Fitting a nanobody to a possible Lhr family helicase

How can a binder cover a surface where oily and charged side chains lie close together? Burying the oily ones releases water, but burying a charge is costly unless it finds a partner. That is the problem posed by this site on a possible phage-associated Lhr family helicase from Pseudomonadota. All structures and binding outcomes here come from computational prediction, not measurement.

The target, possibly a single domain: MLSYHFTKTQDNDSGIIYISTEFQIVNVTYMAIFSDDKDTLLFLEQDPTIAEIIQHKKTHSIKFAVKEYIETGNEDLYASPLNHQFGKTEIKALKSHLEKLVYEHYLLFKPDCYVFVADRPSLARMYSKMCCNPSSFMSDFETVSNLGDQQDCFIIKTPTYTGGNNEKNDRR

The starting nanobody: QLQLVESGGGLVQAGGSMRLSCAASRNVGYNQMGWHRQAPGKQRELVAKIIFFFKNYADSVKGRFTISRDNTKNTVYLQMNSLKVEDTAVYYCAARLSAKQPDYWGQGTQVTVSS

In silico complex, binder last:
């Protein structure tokens, strides 16, 4: 039984399909958005280090933010939520939500990898910690951190990923 | 640093159509992009913005203007249909990449709608 409800939304103007889900931390609703939009993935492939990992792979990019900020566009995505303090406990909850929703999205869609691009240094630090200290249910996933010229791209290789480690992963 | 360059402005008859383009010097991903305009003697106002698949429009342009994004070309578009004389303004492209930095702005492109 999945903990998250995934919703499919198509942008009528671009034809791009998004898979989204919601989660709450205290009183704040966040939206996580997954996309396999080829235009976005082609941009990422302009970096040779990233291209080496994701080229010819089924790849989904992920971004999340406060739902109200995304929907209205009136607030800075990175502003603190107006109605709660965001401390160490809330950061741990956010990490747990992001790991679990990636895991459940994988159960449904089985991509080869996921890509996170951090908008700011604090988010890059959180992604780095998430990648270095994965929960046990993520043990079969492999992470590659701090990619790109700005060291702001993070990749999670799923159990479906093949061809990246010819000598070690090709052996049983 | 990010540079934004608008193009596509010019003179058009009322009832006509025009498409503005905003080329970014690098990919801005899903970050907020938008169009603002400033008519002579008036304050700059939001016209349209886009983040992911969410699009917001000023009431005065709803149903006539469409914002879109092509990430492979680092470009945001504003399709303007059923143009009115009151749409005459300098149109500016804007991008928001970080909460801690001012928005990036283009130099603007003139749109003139003649009756």
């Amino acid at each position: 039984m999945l903990s998250y409800h995934f919703t499919k939304t198509q942008d009528n103007d671009s034809g791009i399909i998004y898979i989204s889900t919601e989660f709450q931390i205290v009183n704040v609703t966040y939206m996580a958005i997954f996309s396999d939009d080829k235009d976005t993935l082609l941009f990422l492939e302009q970096d040779p280090t990233i291209a080496e990992i994701i080229q010819h792979k089924k790849t989904h990019s992920i971004k999340f933010a406060v739902k109200e900020y995304i929907e209205t566009g009136n607030e800075d995505l990175y502003a603190s939520p107006l109605n709660h303090q965001f401390g160490k406990t809330e950061i741990k909850a956010l990490k747990s939500h992001l790991e679990k929703l990636v895991y459940e999205h994988y159960l449904l869609f089985k991509p080869d990898c996921y890509v996170f691009v951090a908008d700011r240094p604090s988010l890059a630090r959180m992604y780095s910690k998430m990648c270095c200290n994965p929960s046990s249910f993520m043990s079969d996933f492999e992470t590659v951190s701090n990619l790109g010229d700005q060291q702001d791209c993070f990749i999670i290789k799923t159990p479906t990923y093949t061809g990246g480690n010819n000598e070690k992963n090709d052996r049983r | 640093q990010l540079q934004l360059v608008e193009s596509g402005g010019g003179l058009v008859q009322a009832g006509g159509s025009m498409r503005l383009s905003c080329a970014a010097s690098r990919n801005v991903g899903y970050n907020q992009m938008g169009w603002h305009r400033q008519a002579p003697g008036k304050q700059r106002e939001l016209v349209a913005k886009i983040i992911f698949f969410f699009k917001n429009y000023a009431d005065s342009v709803k149903g006539r203007f469409t914002i879109s994004r092509d990430n492979t070309k680092n470009t945001v578009y504003l399709q303007m249909n059923s143009l009115k004389v009151e749409d005459t303004a300098v149109y500016y492209c804007a991008a928001r990449l970080s909460a801690k930095q001012p928005d990036y702005w283009g130099q603007g492109t003139q749109v003139t709608v003649s009756s």

Numbering runs sequentially along each chain, not by an antibody scheme, and every swap is in the binder. The starting nanobody, our initial running best, meets the target through loops CDR1 and CDR2 and part of its framework.

What happens when CDR2 takes the swaps F53K and K55R?

The design is predicted to bind more weakly. Originally, binder Phe53 rests against target Thr9, Tyr18 and Ile33, while binder Lys55 forms salt bridges with target Asp11 and Asp13. The variant cannot be placed reliably. Since arginine keeps the positive charge, losing the ring is the likelier cause.

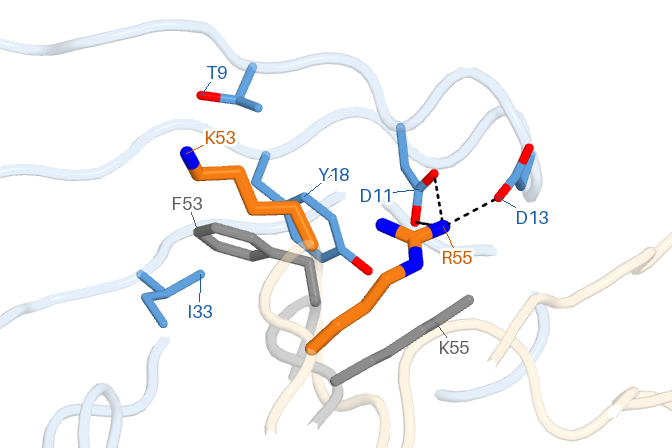
F53K and K55R near target Thr9, Asp11, Asp13 and Tyr18, with old side chains gray, new ones orange and target residues blue. Here and below, any dashes link polar atoms that lie close in one sampled model; the description keeps to bonds found in a majority of the models.

How do F52S and F54Y fare in the same loop?

The calculation disfavors them. Binder Phe52 normally lies against target Ile33 and Lys63, and binder Phe54 against target Met31 and Ile70. Serine removes a ring and tyrosine adds a hydroxyl beside oily groups. Either could hurt, but the new arrangement is uncertain.

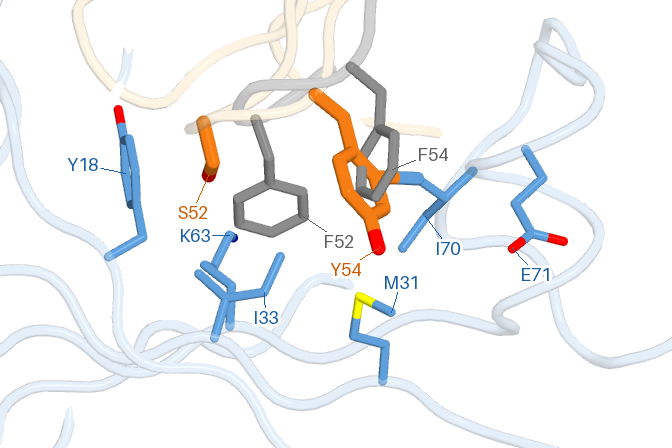
F52S and F54Y with target Met31, Ile33, Lys63 and Ile70.

What about N31L in CDR1 with R96E in CDR3?

The pair is predicted to be tolerated, without gain, and is not kept. Binder Asn31 has no steady partner, and leucine only grazes target Asp119. Binder position 96 brushes target Glu75 with either charge. Elsewhere, binder Gln32 gains a hydrogen bond to the target's Asn74 backbone, while binder Phe53 leaves target Ile33.

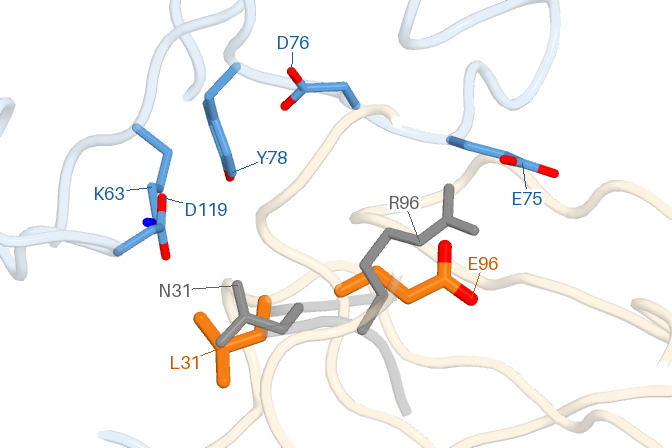
N31L and R96E with target Glu75, Asp76 and Asp119.

What follows from F53E together with R96K?

These swaps are predicted to destabilize the complex, and no dependable pose emerges. R96K conserves charge at a marginal contact, so suspicion falls on F53E, which offers a carboxylate where target Tyr18 and Ile33 had a nonpolar ring.

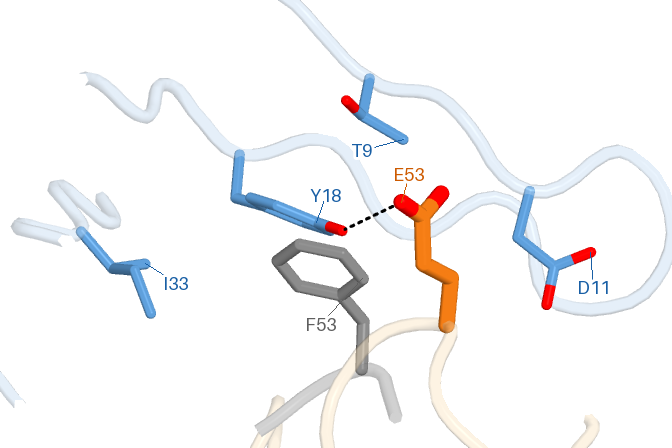
F53E with target Thr9, Asp11, Tyr18 and Ile33.

How does N31V with F53M compare?

Predicted binding is about the same, so the running best stands. Binder Val31, like asparagine, finds no steady partner. Binder Met53 still touches target Thr9 and Tyr18, though not Ile33, suggesting that a flexible nonpolar chain can stand in for the ring.

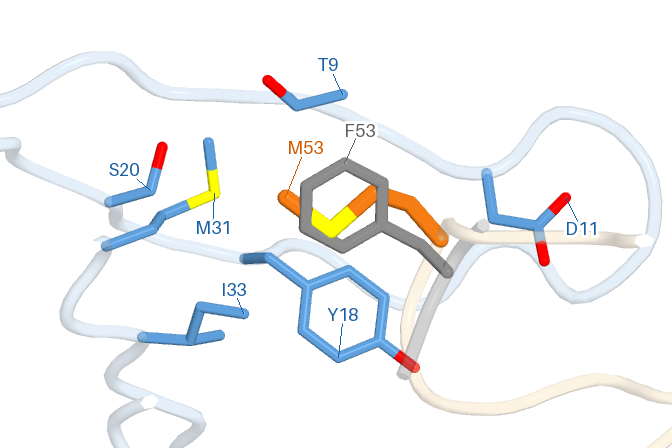
F53M with target Thr9, Tyr18 and Ile33.

What is the effect of Y30S in CDR1 alongside F52G?

It is predicted to be damaging. Binder Tyr30 originally hydrogen-bonds to target Ser35, Thr40 and Ser61. Serine is probably too short to do the same, and glycine has no side chain to lay against target Ile33 and Lys63. The variant's own contacts cannot be assigned.

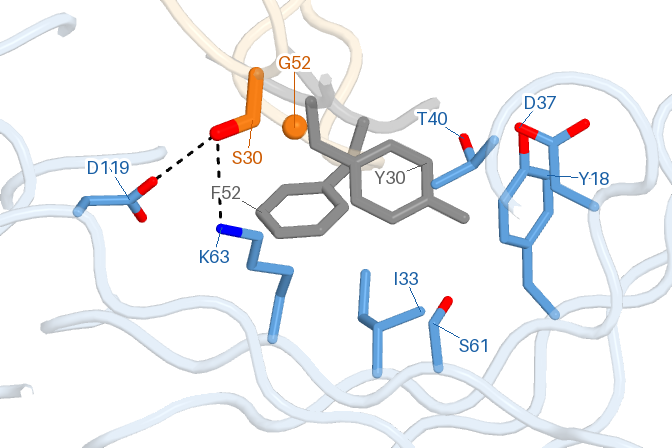
Y30S and F52G with target Ile33, Thr40, Ser61 and Lys63.

And if Y30S is paired with F53K?

The design is disfavored by the calculation and has no trustworthy placement. Binder Tyr30's hydrogen bonds and binder Phe53's packing are both at stake, and their shares cannot be separated.

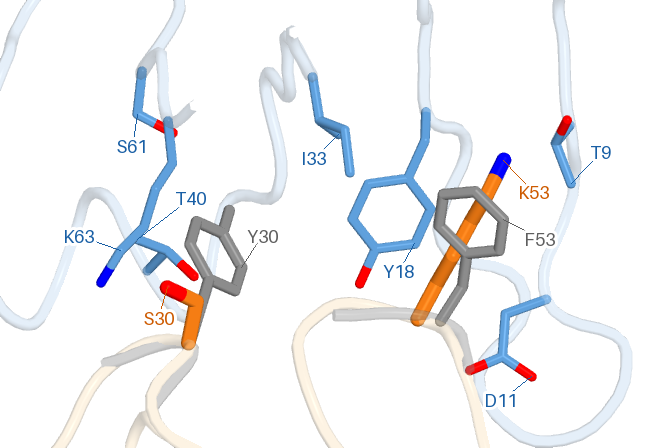
Y30S and F53K laid onto the earlier design's pose, with target Thr9, Tyr18, Thr40 and Ser61.

What do F52Y and F53N do together?

Weaker binding is predicted, with the pose unresolved. Tyrosine preserves the ring that meets target Ile33 and Lys63, whereas asparagine offers target Tyr18 only a small polar amide. The latter looks more disruptive, though the added hydroxyl may contribute.

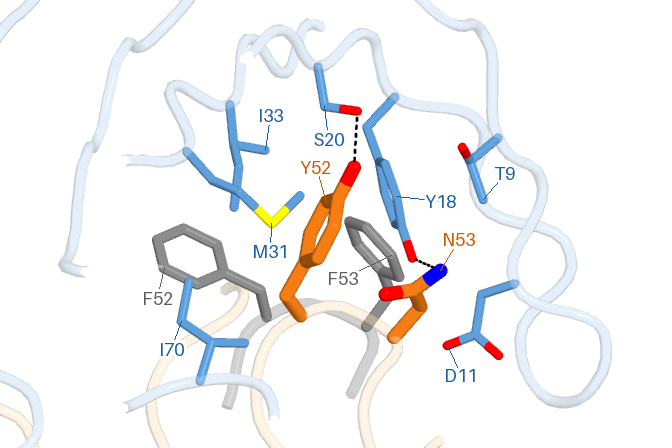
F52Y and F53N with target Thr9, Tyr18 and Ile33.

How does the complex respond to K55Y in CDR2 and Q101R in CDR3?

This design is predicted to bind far more tightly and becomes the running best. In place of lysine's salt bridges, binder Tyr55 both hydrogen-bonds to and packs against target Asp11 and Asp13. Binder position 101 has no steady contact before or after.

The pose also shifts: binder Asn27 hydrogen-bonds to target Asp39, and binder Gln32 and Ile51 settle against target Leu77 and Gly73, respectively. Tyrosine's combination of hydroxyl and broad ring plausibly explains the gain, but neither swap is tested alone.

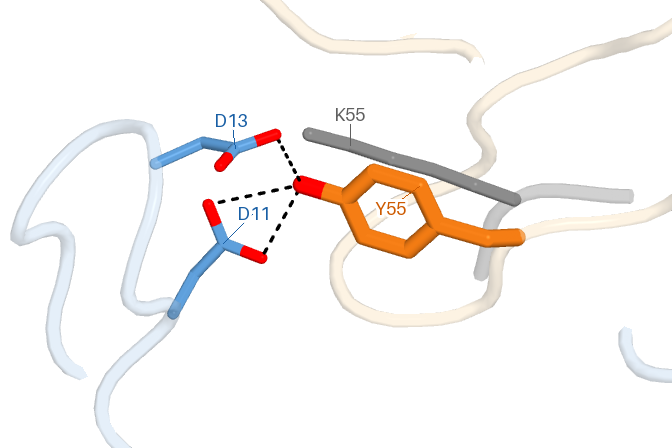
K55Y with target Asp11 and Asp13.

From there, what comes of Y30V and Y55T?

They are predicted to destabilize the complex greatly. Binder Tyr30 now lies against target Thr40 and Lys63, but valine merely grazes Thr40. Binder Thr55 loses hold of target Asp11 and Asp13, and the binder's framework Arg69 loses its bonds to them too. Both replacements seem to lack the necessary reach.

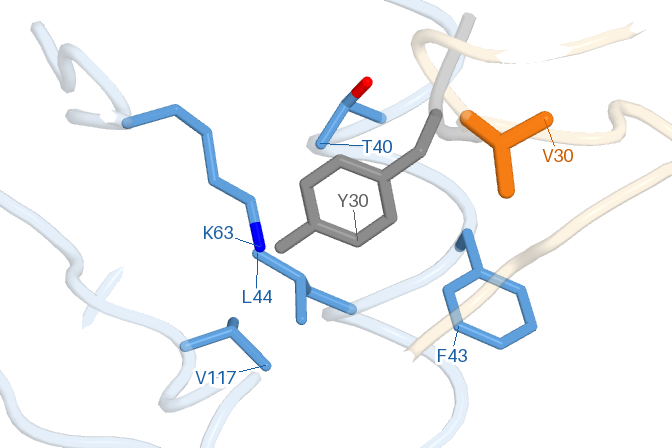
Y30V with target Thr40 and Lys63.

Where do N31E in CDR1 and K100R in CDR3 lead?

The pair is predicted to be advantageous and joins the running best. Binder Asn31, by now hydrogen-bonded to target Tyr18, gives way to a glutamate that forms a salt bridge with target Lys63 and hydrogen-bonds to and rests against target Tyr78. Binder position 100 goes from no steady contact to brushing target Gln150, so the charge pairing is the likelier contributor.

Elsewhere, binder Arg69, Asn71 and Leu97 gain packing against target Asp13, Ser14 and Phe43, respectively, while binder Gln32 leaves target Leu77.

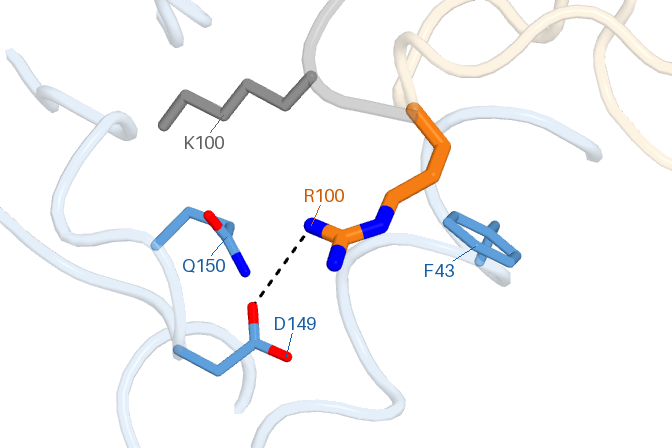
K100R, with the old binder laid onto the new pose, near target Phe43, Asp149 and Gln150.

What if E31N is combined with F53K?

The calculation strongly disfavors this design. Binder Asn31 trades glutamate's partners for a hydrogen bond to the target's Thr40 backbone. Binder Lys53 scarcely reaches target Thr9, where phenylalanine covered Thr9 and Tyr18. The pose shifts, loosening other CDR2 contacts, and new salt bridges from binder Arg26 to target Asp39 and Glu45 apparently cannot compensate.

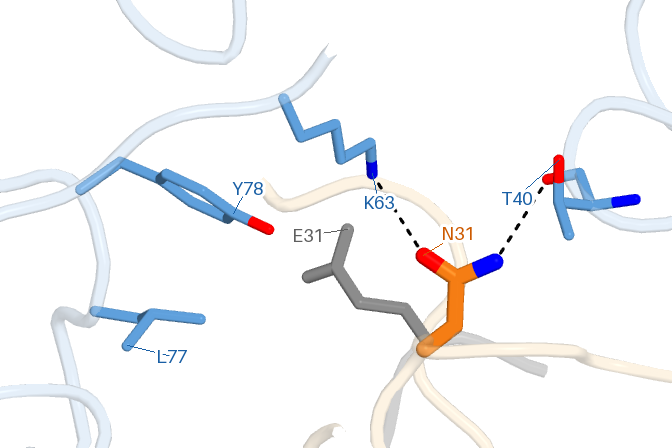
E31N with target Thr40, Lys63 and Tyr78.

How does F53K fare beside Y55R?

Binding is predicted to be much weaker. Binder Arg55 replaces tyrosine's hydrogen bonds and packing with salt bridges to target Asp11 and Asp13, while binder Lys53 only skims target Thr9, Asp11 and Tyr18. In the shifted pose, binder Tyr30 gains packing but binder Glu31 loses target Tyr78. Charge pairing seems a poor substitute for these rings.

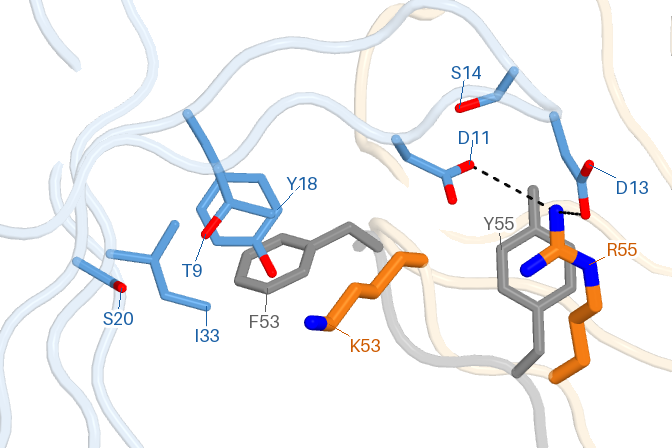
F53K and Y55R with target Thr9, Asp11, Asp13 and Tyr18.

What results from E31G with F53K?

The swaps are predicted to be severely damaging, leaving no credible pose. Glycine removes the carboxylate that engages target Lys63 and Tyr78, probably compounding the loss of the ring against target Thr9 and Tyr18.

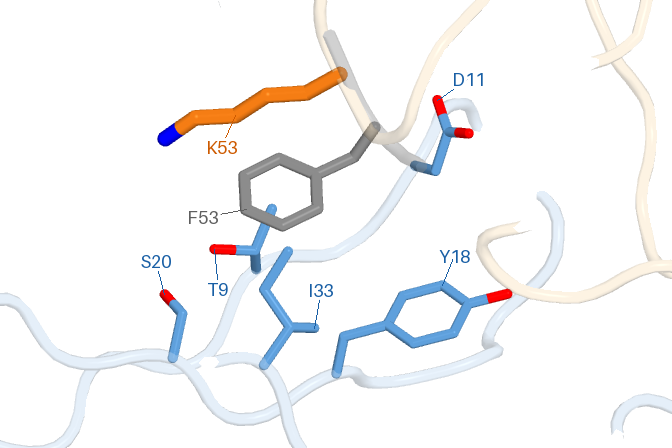
F53K with target Thr9, Tyr18 and Ile33.

What about G29H in CDR1 and N56S in CDR2?

This design is predicted to bind more weakly and is dropped. Binder His29 presses against target Asp37, which glycine only brushed. Binder Ser56 keeps asparagine's contact with target Thr72 but not Gly73, although binder Lys49 gains a hydrogen bond to that glycine's backbone. These mixed changes do not clearly explain the result.

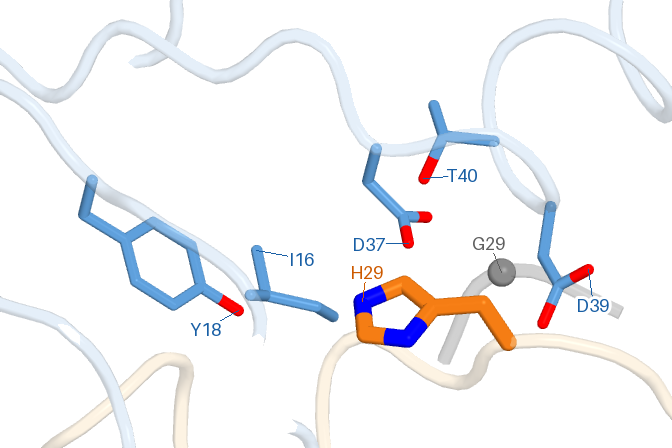
G29H with target Asp37, Asp39 and Thr40.

The overall best carries N31E, K55Y, K100R and Q101R, and is predicted to bind far more tightly than the start.

Its sequence: QLQLVESGGGLVQAGGSMRLSCAASRNVGYEQMGWHRQAPGKQRELVAKIIFFFYNYADSVKGRFTISRDNTKNTVYLQMNSLKVEDTAVYYCAARLSARRPDYWGQGTQVTVSS

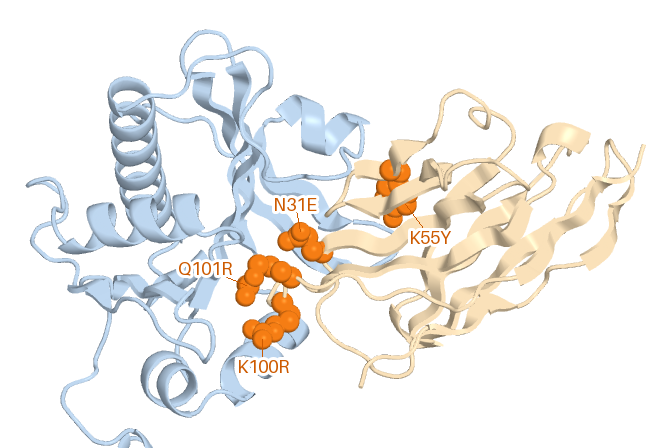
The final complex, with the target pale blue, the binder pale orange and side chains that differ from the start as orange spheres.

What, then, does this target want? The predictions favor a nonpolar CDR2 core: binder Ile51 against target Gly73 and Leu77, binder Phe52 against target Tyr18, Ile33 and Lys63, binder Phe53 against target Thr9 and Tyr18, and binder Phe54 against target Met31, Ile70 and Glu71. Methionine appears acceptable at binder position 53.

Around that core, they favor tyrosine at binder position 55 for target Asp11 and Asp13, supported by binder Arg69, and glutamate at binder position 31 for target Lys63 and Tyr78. In the final model, binder Arg101 also forms a salt bridge with target Asp152.

They disfavor designs that make binder position 53 charged or polar, shrink the rings at binder positions 30, 52 or 55, or give up binder Glu31. Because swaps always come in pairs, each of these single-position preferences remains an inference.